Target, ABC-three component system middle component 5 from Pseudomonas: MLLYNKAFDPIHTVLRLVTICQNSSINPVEVERLQIFNFLLAFPAHIADMPLPREMLQAKNKFKKYRSPYNNFEPYTLFNRINPTFFSALQIAENIGFMKTLQNGEIELHKELIPAELDAIINAESSSIPKEALAFEMEYLSNMPILGKAGLKAASKLMDFKHDHPKANNQS

Starting design, a 76-residue minibinder: MSSLEKVLEMLRKLMEKMKGADEESIKAFYVLLKQLYERAKKEGKDESILKSIEEIIEQAKEYLEEAEEEEEEEDD

Backbone model:
């Protein structure tokens, strides 16, 4: 299965991180936003299932065409299975230099440190990166706050909310 | 163990899995290794570390050649 292999492949995950870095209007970026953006590039069909504002409905429904057998799994389960690969790719990105974890936990982006050959790979017509999903993330999802009922974490349906307030009682 | 050494250990394990991978993955892996080498060299890392990266690069080059041969063997 070609799609599932790429979703869990650390090298394809690095390619997805390169693509996000090259196109992000947000810097530094929250780790959770990167995790969600990576997941949506690996499983673009999930965009169609996100509860999003009415002005996004026509755009999000285009992603139904990306449905695959993986859509039979609960998205939270798939997200948890991809997470170890995401953090491995983040370590690689930090060591080649285009991403840097700050003391506050956010990720500083350094797109000037991306090798030109990687940029050529992600921009090729044969690239595995779903360009429509990338455009949706940058146009619509980049403007969403990460937290709150209207936030990206809530809309993603990928993350457990009990960690939103780790030092206090759950408030949501 | 340093952050670079941890990444190199991860990349050696990934190398074993890259045999027979698609050309896009192998090309990306090769480019990443070359970038790690250039940064390690620029930072003045030990020759043993540089040699370790070179060995992984040579293996990745072999896999890339194998992937290119598979594409050439497909009928037009």
């Amino acid at each position: 299965m070609l799609l599932y292999n790429k979703a869990f492949d650390p090298i394809h995950t690095v390619l997805r991180l390169v693509t996000i870095c090259q196109n992000s209007s947000i810097n530094p970026v929250e780790v959770e936003r990167l995790q969600i953006f990576n997941f949506l590039l690996a499983f673009p069909a999930h965009i169609a299932d996100m509860p999003l504002p009415r002005e996004m409905l026509q755009a999000k429904n285009k992603f139904k065409k990306y449905r695959s057998p993986y859509n039979n799994f609960e998205p939270y389960t798939l997200f948890n299975r991809i997470n170890p690969t995401f953090f491995s790719a983040l370590q690689i990105a930090e060591n080649i230099g285009f991403m840097k974890t700050l003391q506050n936990g956010e990720i500083e982006l350094h797109k000037e440190l991306i090798p030109a050959e990687l940029d050529a790979i992600i921009n090729a017509e044969s690239s595995s990166i779903p360009k429509e999903a990338l455009a949706f993330e940058m146009e619509y999802l980049s403007n969403m706050p990460i937290l709150g009922k209207a936030g990206l974490k809530a809309a993603s349906k990928l993350m457990d909310f009990k960690h939103d307030h780790p030092k206090a009682n759950n408030q949501s | 163990m340093s952050s670079l050494e941890k990444v190199l250990e991860m990349l050696r394990k990934l190398m074993e899995k890259m045999k027979g991978a698609d050309e896009e993955s192998i090309k990306a892996f090769y480019v990443l290794l070359k970038q790690l080498y250039e940064r390690a060299k620029k930072e003045g890392k030990d020759e043993s570390i540089l040699k370790s990266i070179e060995e992984i690069i040579e293996q990745a080059k072999e896999y890339l050649e194998e992937a290119e041969e598979e594409e050439e063997e497909e009928d037009d």

The site is mostly helical. Target I11, V14, L15, I92, I96, L118 and I121 offer a hydrophobic surface, while K6, D9, H12, Q91, N95, E117 and S128 supply polar groups. The binder meets it with helices 1 and 2.

Every structure and binding outcome here is a computed prediction, not a measurement. Each mutant makes swaps in the incumbent, the best binder so far.

## Mutant 1

Binder loop residue D22 grazes target K6 and H12. Should you expect D to E at position 22 to boost binding?

Prediction: No, expect a large decline. The mutant has no reliable pose, so contacts cannot explain why this conservative swap costs so much.

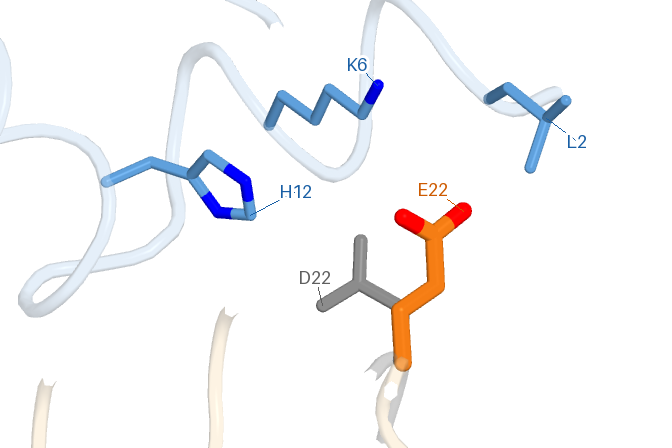
D to E at position 22, overlaid on the incumbent's pose, with the old side chain gray, the new orange, and target K6 and H12 blue. Each close-up shows one of several predicted models, with close polar atoms joined by dashes; the description keeps to bonds found in a majority of the models.

## Mutant 2

On helix 2, binder R39 hydrogen-bonds to the backbone of target N95 and rests against I96. True or false: R to H at position 39 weakens binding?

Prediction: True, it becomes far weaker, with no clear placement. Histidine may be too short to replace arginine's backbone bond.

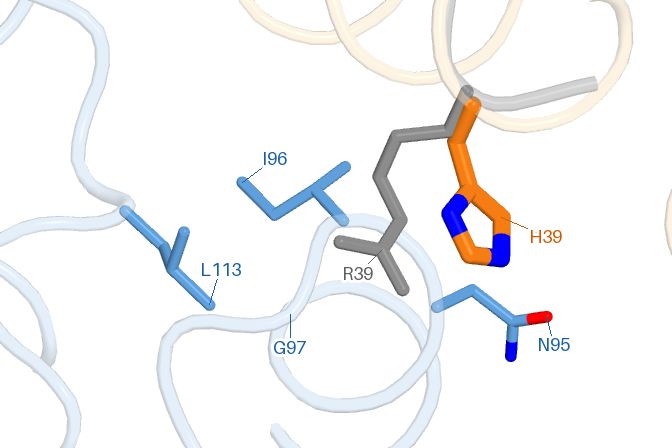
R to H at position 39, overlaid on the incumbent's pose near target N95 and I96.

## Mutant 3

Binder L32, midway along helix 2, nestles among target V14, I92, I96 and L118. If built, would a mutant with L to F at position 32 beat the incumbent?

Prediction: Probably not; it would fall far short. Its position is uncertain, and a rigid ring may fit this hollow poorly.

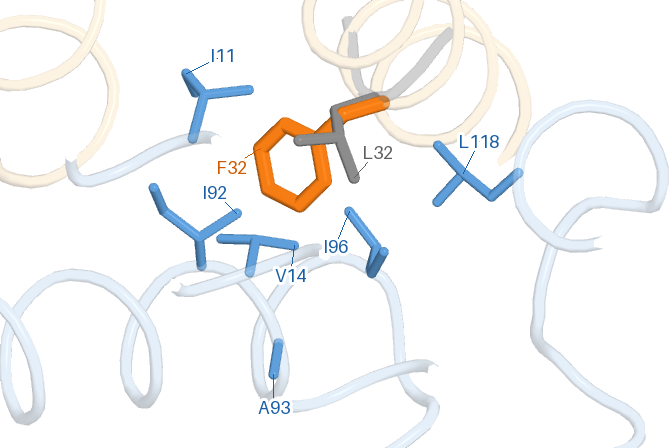
L to F at position 32, overlaid on the incumbent's pose among target V14, I92, I96 and L118.

## Mutant 4

Helix 2 takes E to F at position 24, F to M at 29, L to K at 32 and R to Y at 39. Binder E24 hydrogen-bonds to target H12 and S128, F29 touches target I11, and L32 and R39 share target I96. Does this mutant bind more tightly?

Prediction: No; expected binding is much weaker, and no dependable pose emerges. Burying lysine's charge and losing glutamate's hydrogen bonds are plausible costs, though neither is isolated.

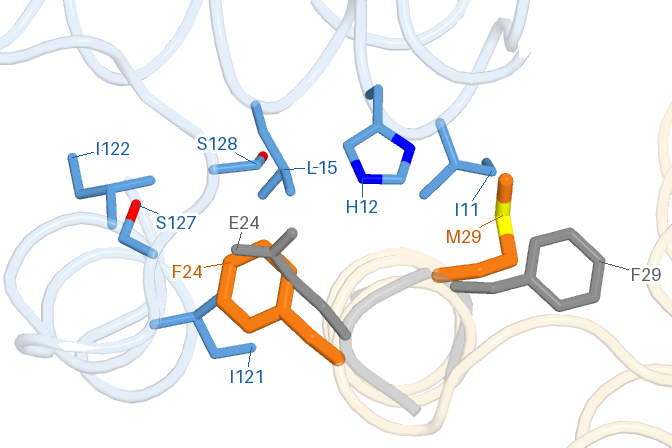
E to F at position 24 and F to M at 29, overlaid on the incumbent's pose near target I11, H12 and S128.

## Mutant 5

Early in helix 1, binder S3 hydrogen-bonds to target N95. S to T at position 3: keep or toss?

Prediction: Toss; modelled binding worsens, and the pose becomes doubtful. Threonine retains a hydroxyl, so the cause is unclear.

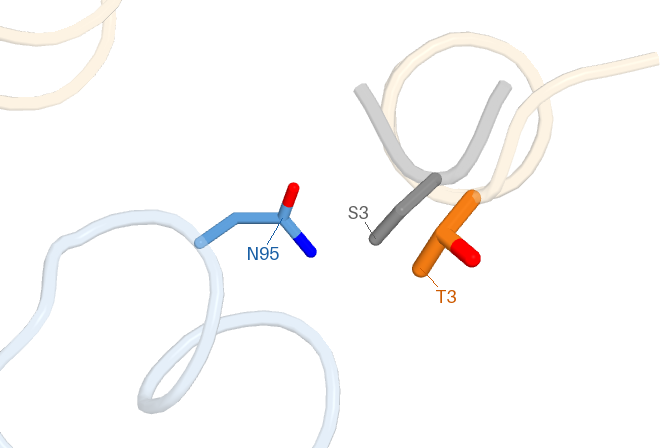
S to T at position 3, beside target N95.

## Mutant 6

Binder A28, on helix 2, touches target L15. Should you worry that A to F at position 28 might wreck binding?

Prediction: No, it seems to leave binding about the same, and the incumbent stays. The ring reaches target I11, V14, L15, L118 and I121, but binder E24 loses hydrogen bonds to target H12 and the S128 backbone. Gains and losses may cancel.

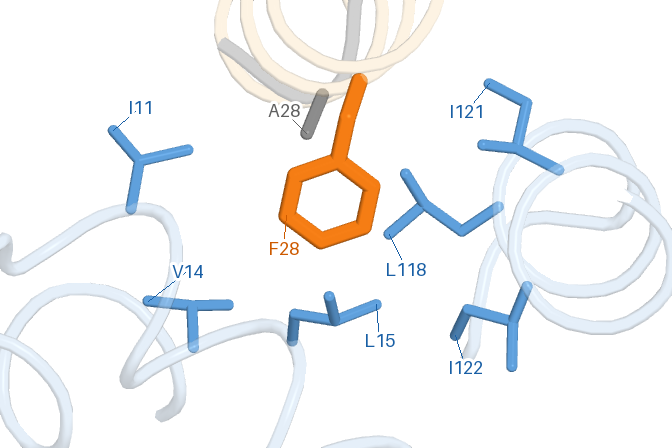
A to F at position 28, among target I11, V14, L15, L118 and I121.

## Mutant 7

Binder S25, early in helix 2, hydrogen-bonds to target D9 and H12. Should you expect S to Q at position 25 to boost binding?

Prediction: No, expect a steep decline. No trustworthy pose appears; glutamine is perhaps too long for this close approach.

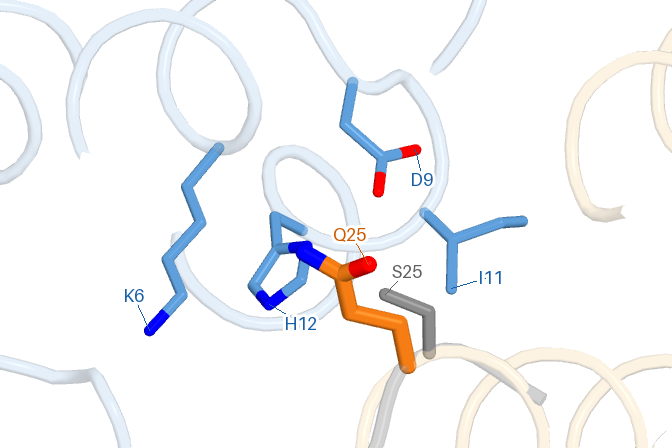
S to Q at position 25, overlaid on the incumbent's pose near target D9 and H12.

## Mutant 8

Binder V31, on helix 2, lies against target P115, E117 and L118. True or false: V to R at position 31 makes a weaker binder?

Prediction: True, far weaker, with its placement unresolved. Although target E117 offers an opposite charge, this spot may need compact, nonpolar packing.

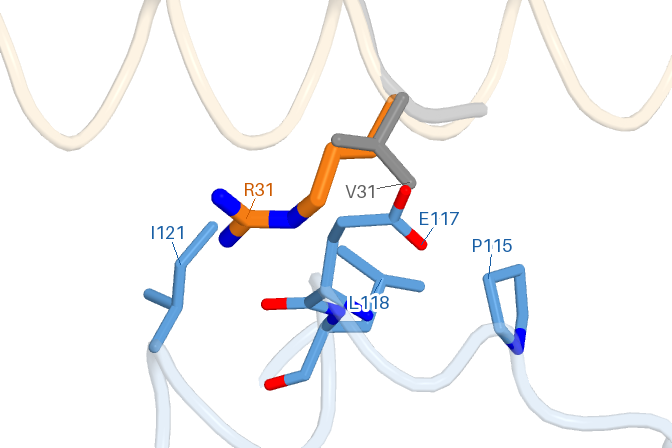
V to R at position 31, overlaid on the incumbent's pose near target P115, E117 and L118.

## Mutant 9

The swaps are V to L at position 7, K to H at 27, L to Y at 32 and R to F at 39. Binder V7, on helix 1, meets target Q91 and N95, K27 skims target I121, and L32 and R39 contact target I96. Would this mutant, once built, beat the incumbent?

Prediction: Probably not; it would fall short. The binder docks differently, with Y32 hydrogen-bonded to the backbone of target P10, L7 on target I11, and F39 against target Y4 and F8 through P10. The shift obscures each swap's role.

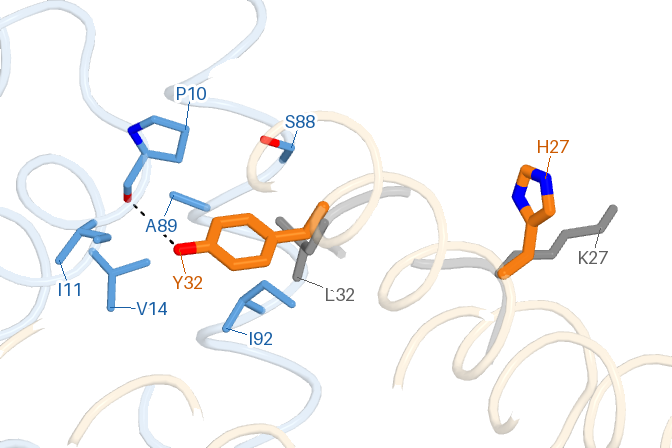
L to Y at position 32 and K to H at 27, with the old binder overlaid on the new pose near target P10, V14 and I92.

## Mutant 10

Binder Q35, on helix 2, leans on target I96 and P115. With Q to A at position 35, does the mutant bind more tightly?

Prediction: Yes, much more tightly, and it becomes the incumbent. A35 still touches target I96. Binder S3 gains a hydrogen bond to target Q91, and L4 meets target N95. Binder E24 trades its hydrogen bond to target H12 for a salt bridge with K6. Small, helix-favoring alanine may let the binder settle better on this hydrophobic patch.

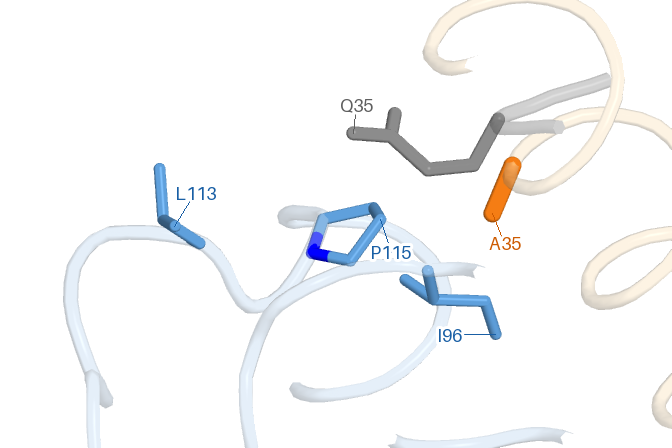
Q to A at position 35, near target I96, L113 and P115.

## Mutant 11

Take S to R at position 3, V to F at 7, A to M at 28 and R to K at 39. Binder S3 hydrogen-bonds to target Q91 and N95, V7 meets target Q91 and I92, A28 touches target L15, and R39 now only brushes the region around target I96. Keep or toss?

Prediction: Toss; computed binding worsens. Binder F7 and M28 pack more widely and K39 meets target I96, but R3 finds no stable partner and K34 loses its salt bridge to target E117. The polar losses may outweigh the added packing.

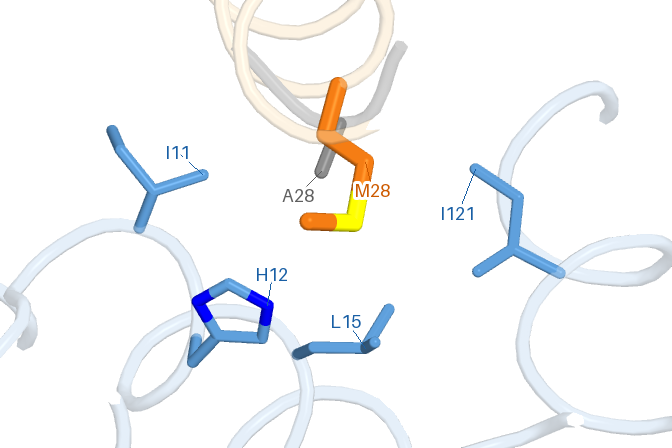
A to M at position 28, among target I11, H12, L15 and I121.

## Mutant 12

This mutant has S to H at position 3, E to N at 24, A to I at 28 and V to K at 31. The old residues' target partners include N95, K6, L15 and L118, respectively. Should you worry about wrecking binding?

Prediction: Yes, binding is predicted to worsen sharply. Losing binder E24's salt bridge could contribute, but without a credible pose or separate swaps, the cause stays open.

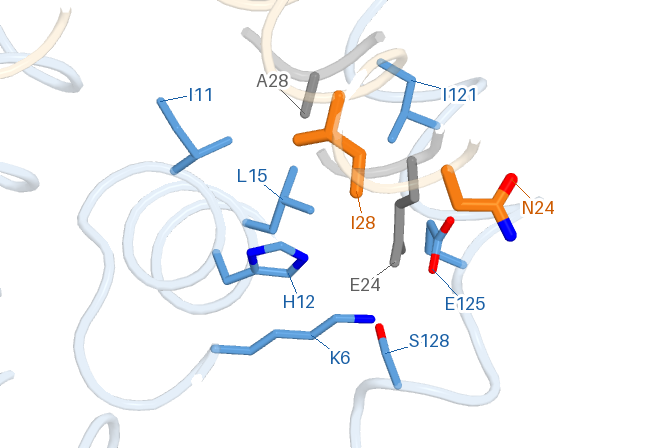
A to I at position 28 and E to N at 24, near target K6, H12, L15 and S128.

## Mutant 13

Consider L to E at position 14, D to E at 22, S to T at 25 and A to I at 28. Binder L14, on helix 1, covers target P10 and I11, D22 pairs with target K6, S25 now just grazes target K6, I11 and H12, and A28 touches target L15. Should you expect a boost in binding?

Prediction: Yes, a boost is likely, and all four swaps enter the incumbent. I28 spans target I11, H12, L15 and I121, T25 hydrogen-bonds to target H12, and E22 keeps the salt bridge. E14 preserves its packing but sits near the like charge of target D9.

A better fit around target H12 may outweigh that repulsion, though no single swap earns the credit. Context seems to matter: the position 22 swap fares badly alone in the starting design.

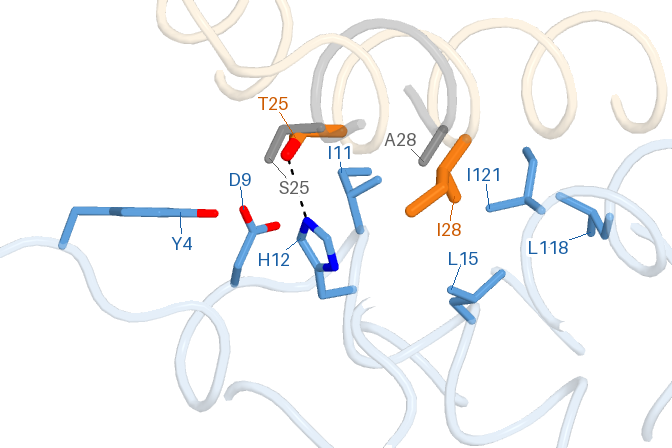
A to I at position 28 and S to T at 25, near target I11, H12, L15 and I121.

## Mutant 14

The swaps are M to V at position 18, I to V at 28, L to Y at 32 and R to F at 39. Binder M18, on helix 1, skims target I11, while I28 lies against it. Binder L32 meets target V14 and I96, and R39 hydrogen-bonds to that I96's backbone. If built, would this mutant beat the incumbent?

Prediction: Probably not; it would fall short. Y32 hydrogen-bonds to the backbones of target I11 and L15, but V28 loses target H12 and L15, F39 offers only packing, and binder E24 loses its salt bridge. Together, these losses may dominate.

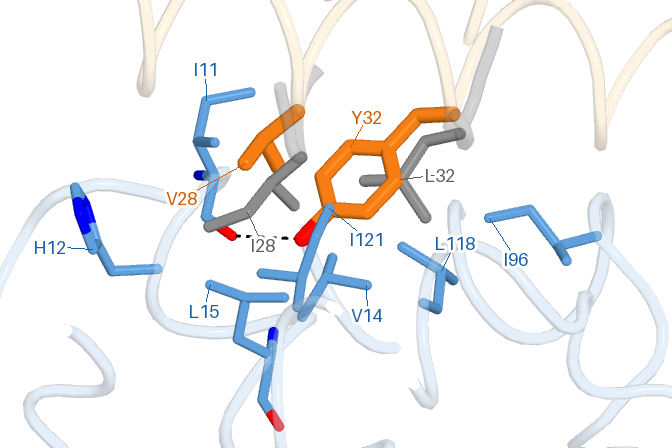
L to Y at position 32 and I to V at 28, among target I11, V14, L15 and I96.

## Mutant 15

Binder K34, on helix 2, forms a salt bridge with target E117. Does K to R at position 34 tighten binding?

Prediction: No, modelled binding is essentially unchanged, so lysine stays. Arginine makes the same bridge, suggesting that either positive charge serves.

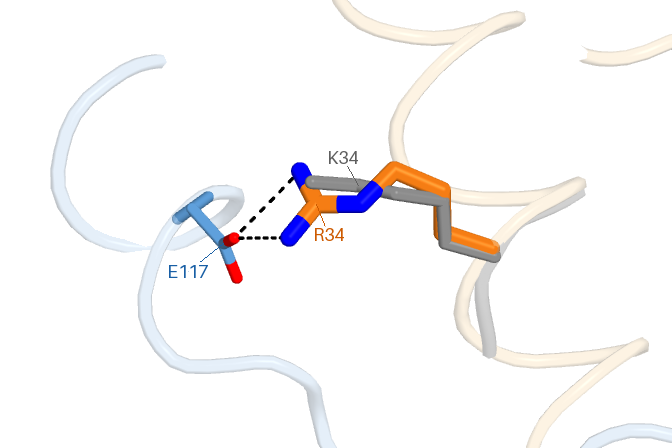
K to R at position 34, beside target E117.

## Mutant 16

Take K to R at position 6, R to Q at 12, E to K at 38 and K to Q at 51, spread over three helices. Binder K6 brushes target Q91; the others have no lasting target contact. Keep or toss?

Prediction: Either. Expected binding barely moves, and the incumbent stays. Binder R6 still only brushes target Q91 and the rest remain off the interface, which probably explains the tie.

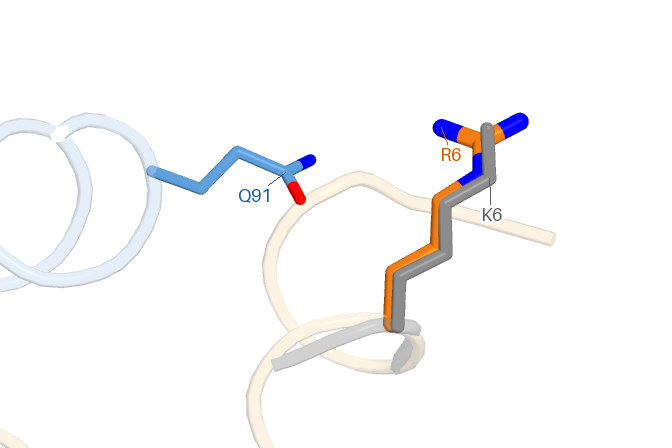
K to R at binder position 6, beside target Q91.

## Mutant 17

This mutant has L to W at position 11, E to W at 22, L to S at 36 and R to Y at 39. Binder L11 grazes target I11 and I92, E22 pairs with target K6, L36 rests on target N95 and I96, and R39 bonds to that I96's backbone. Should you worry about wrecking binding?

Prediction: Yes, binding is predicted to worsen. W11 and Y39 both lie against target I96, but W22 loses the salt bridge, S36 hardly reaches the target, and binder S3 and L4 lose their hydrogen bonds to it. Aromatic packing apparently cannot compensate.

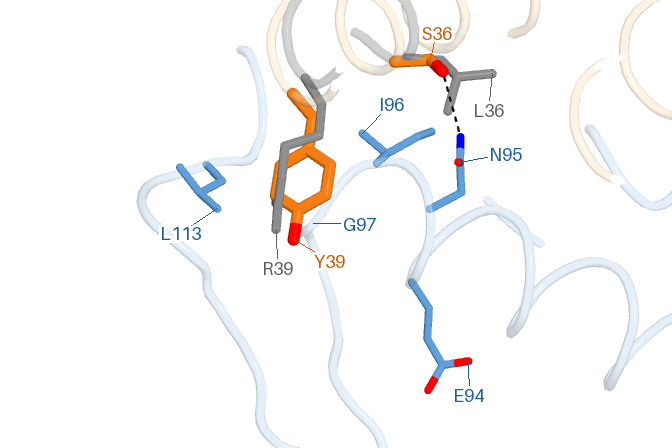
R to Y at position 39 and L to S at 36, near target N95, I96 and G97.

## What the target wants

The best design is mutant 13, which includes mutant 10's alanine and is predicted to bind far better than the start: MSSLEKVLEMLRKEMEKMKGAEEETIKIFYVLLKALYERAKKEGKDESILKSIEEIIEQAKEYLEEAEEEEEEEDD

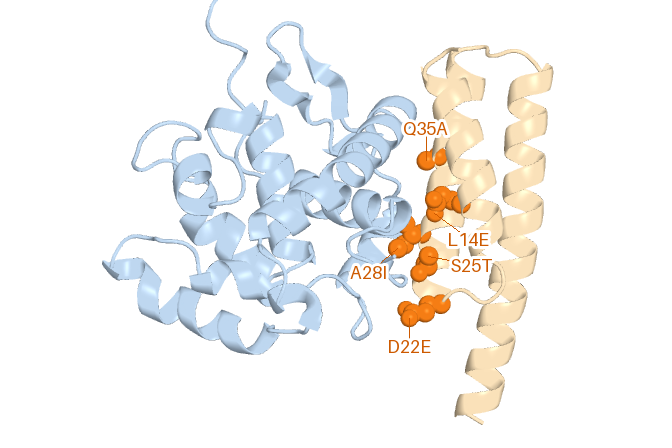
The final complex, with the target pale blue, the binder pale orange and side chains that differ from the start as orange spheres.

The predictions favor a hydrophobic face on binder helix 2, made of I28, F29, V31, L32, A35 and L36, covering the target from I11 and L15 to I96. Alanine at 35 is the only swap shown to help by itself. Position 28 tolerates bulk, although extra contact alone promises no gain.

Around that face, they favor polar anchors. Small hydroxyl side chains at binder positions 3 and 25 meet target Q91 and N95, and H12, respectively. Acids at 22 and 24 pair with target K6, a positive charge at 34 pairs with target E117, and arginine at 39 reaches the target backbone.

They disfavor phenylalanine at 32, arginine at 31, glutamine at 25, threonine at 3 and histidine at 39, each tested alone in the starting design. Every combination replacing binder L32 or R39 also falls short, so the predictions favor keeping both and adding packing only where the polar anchors survive.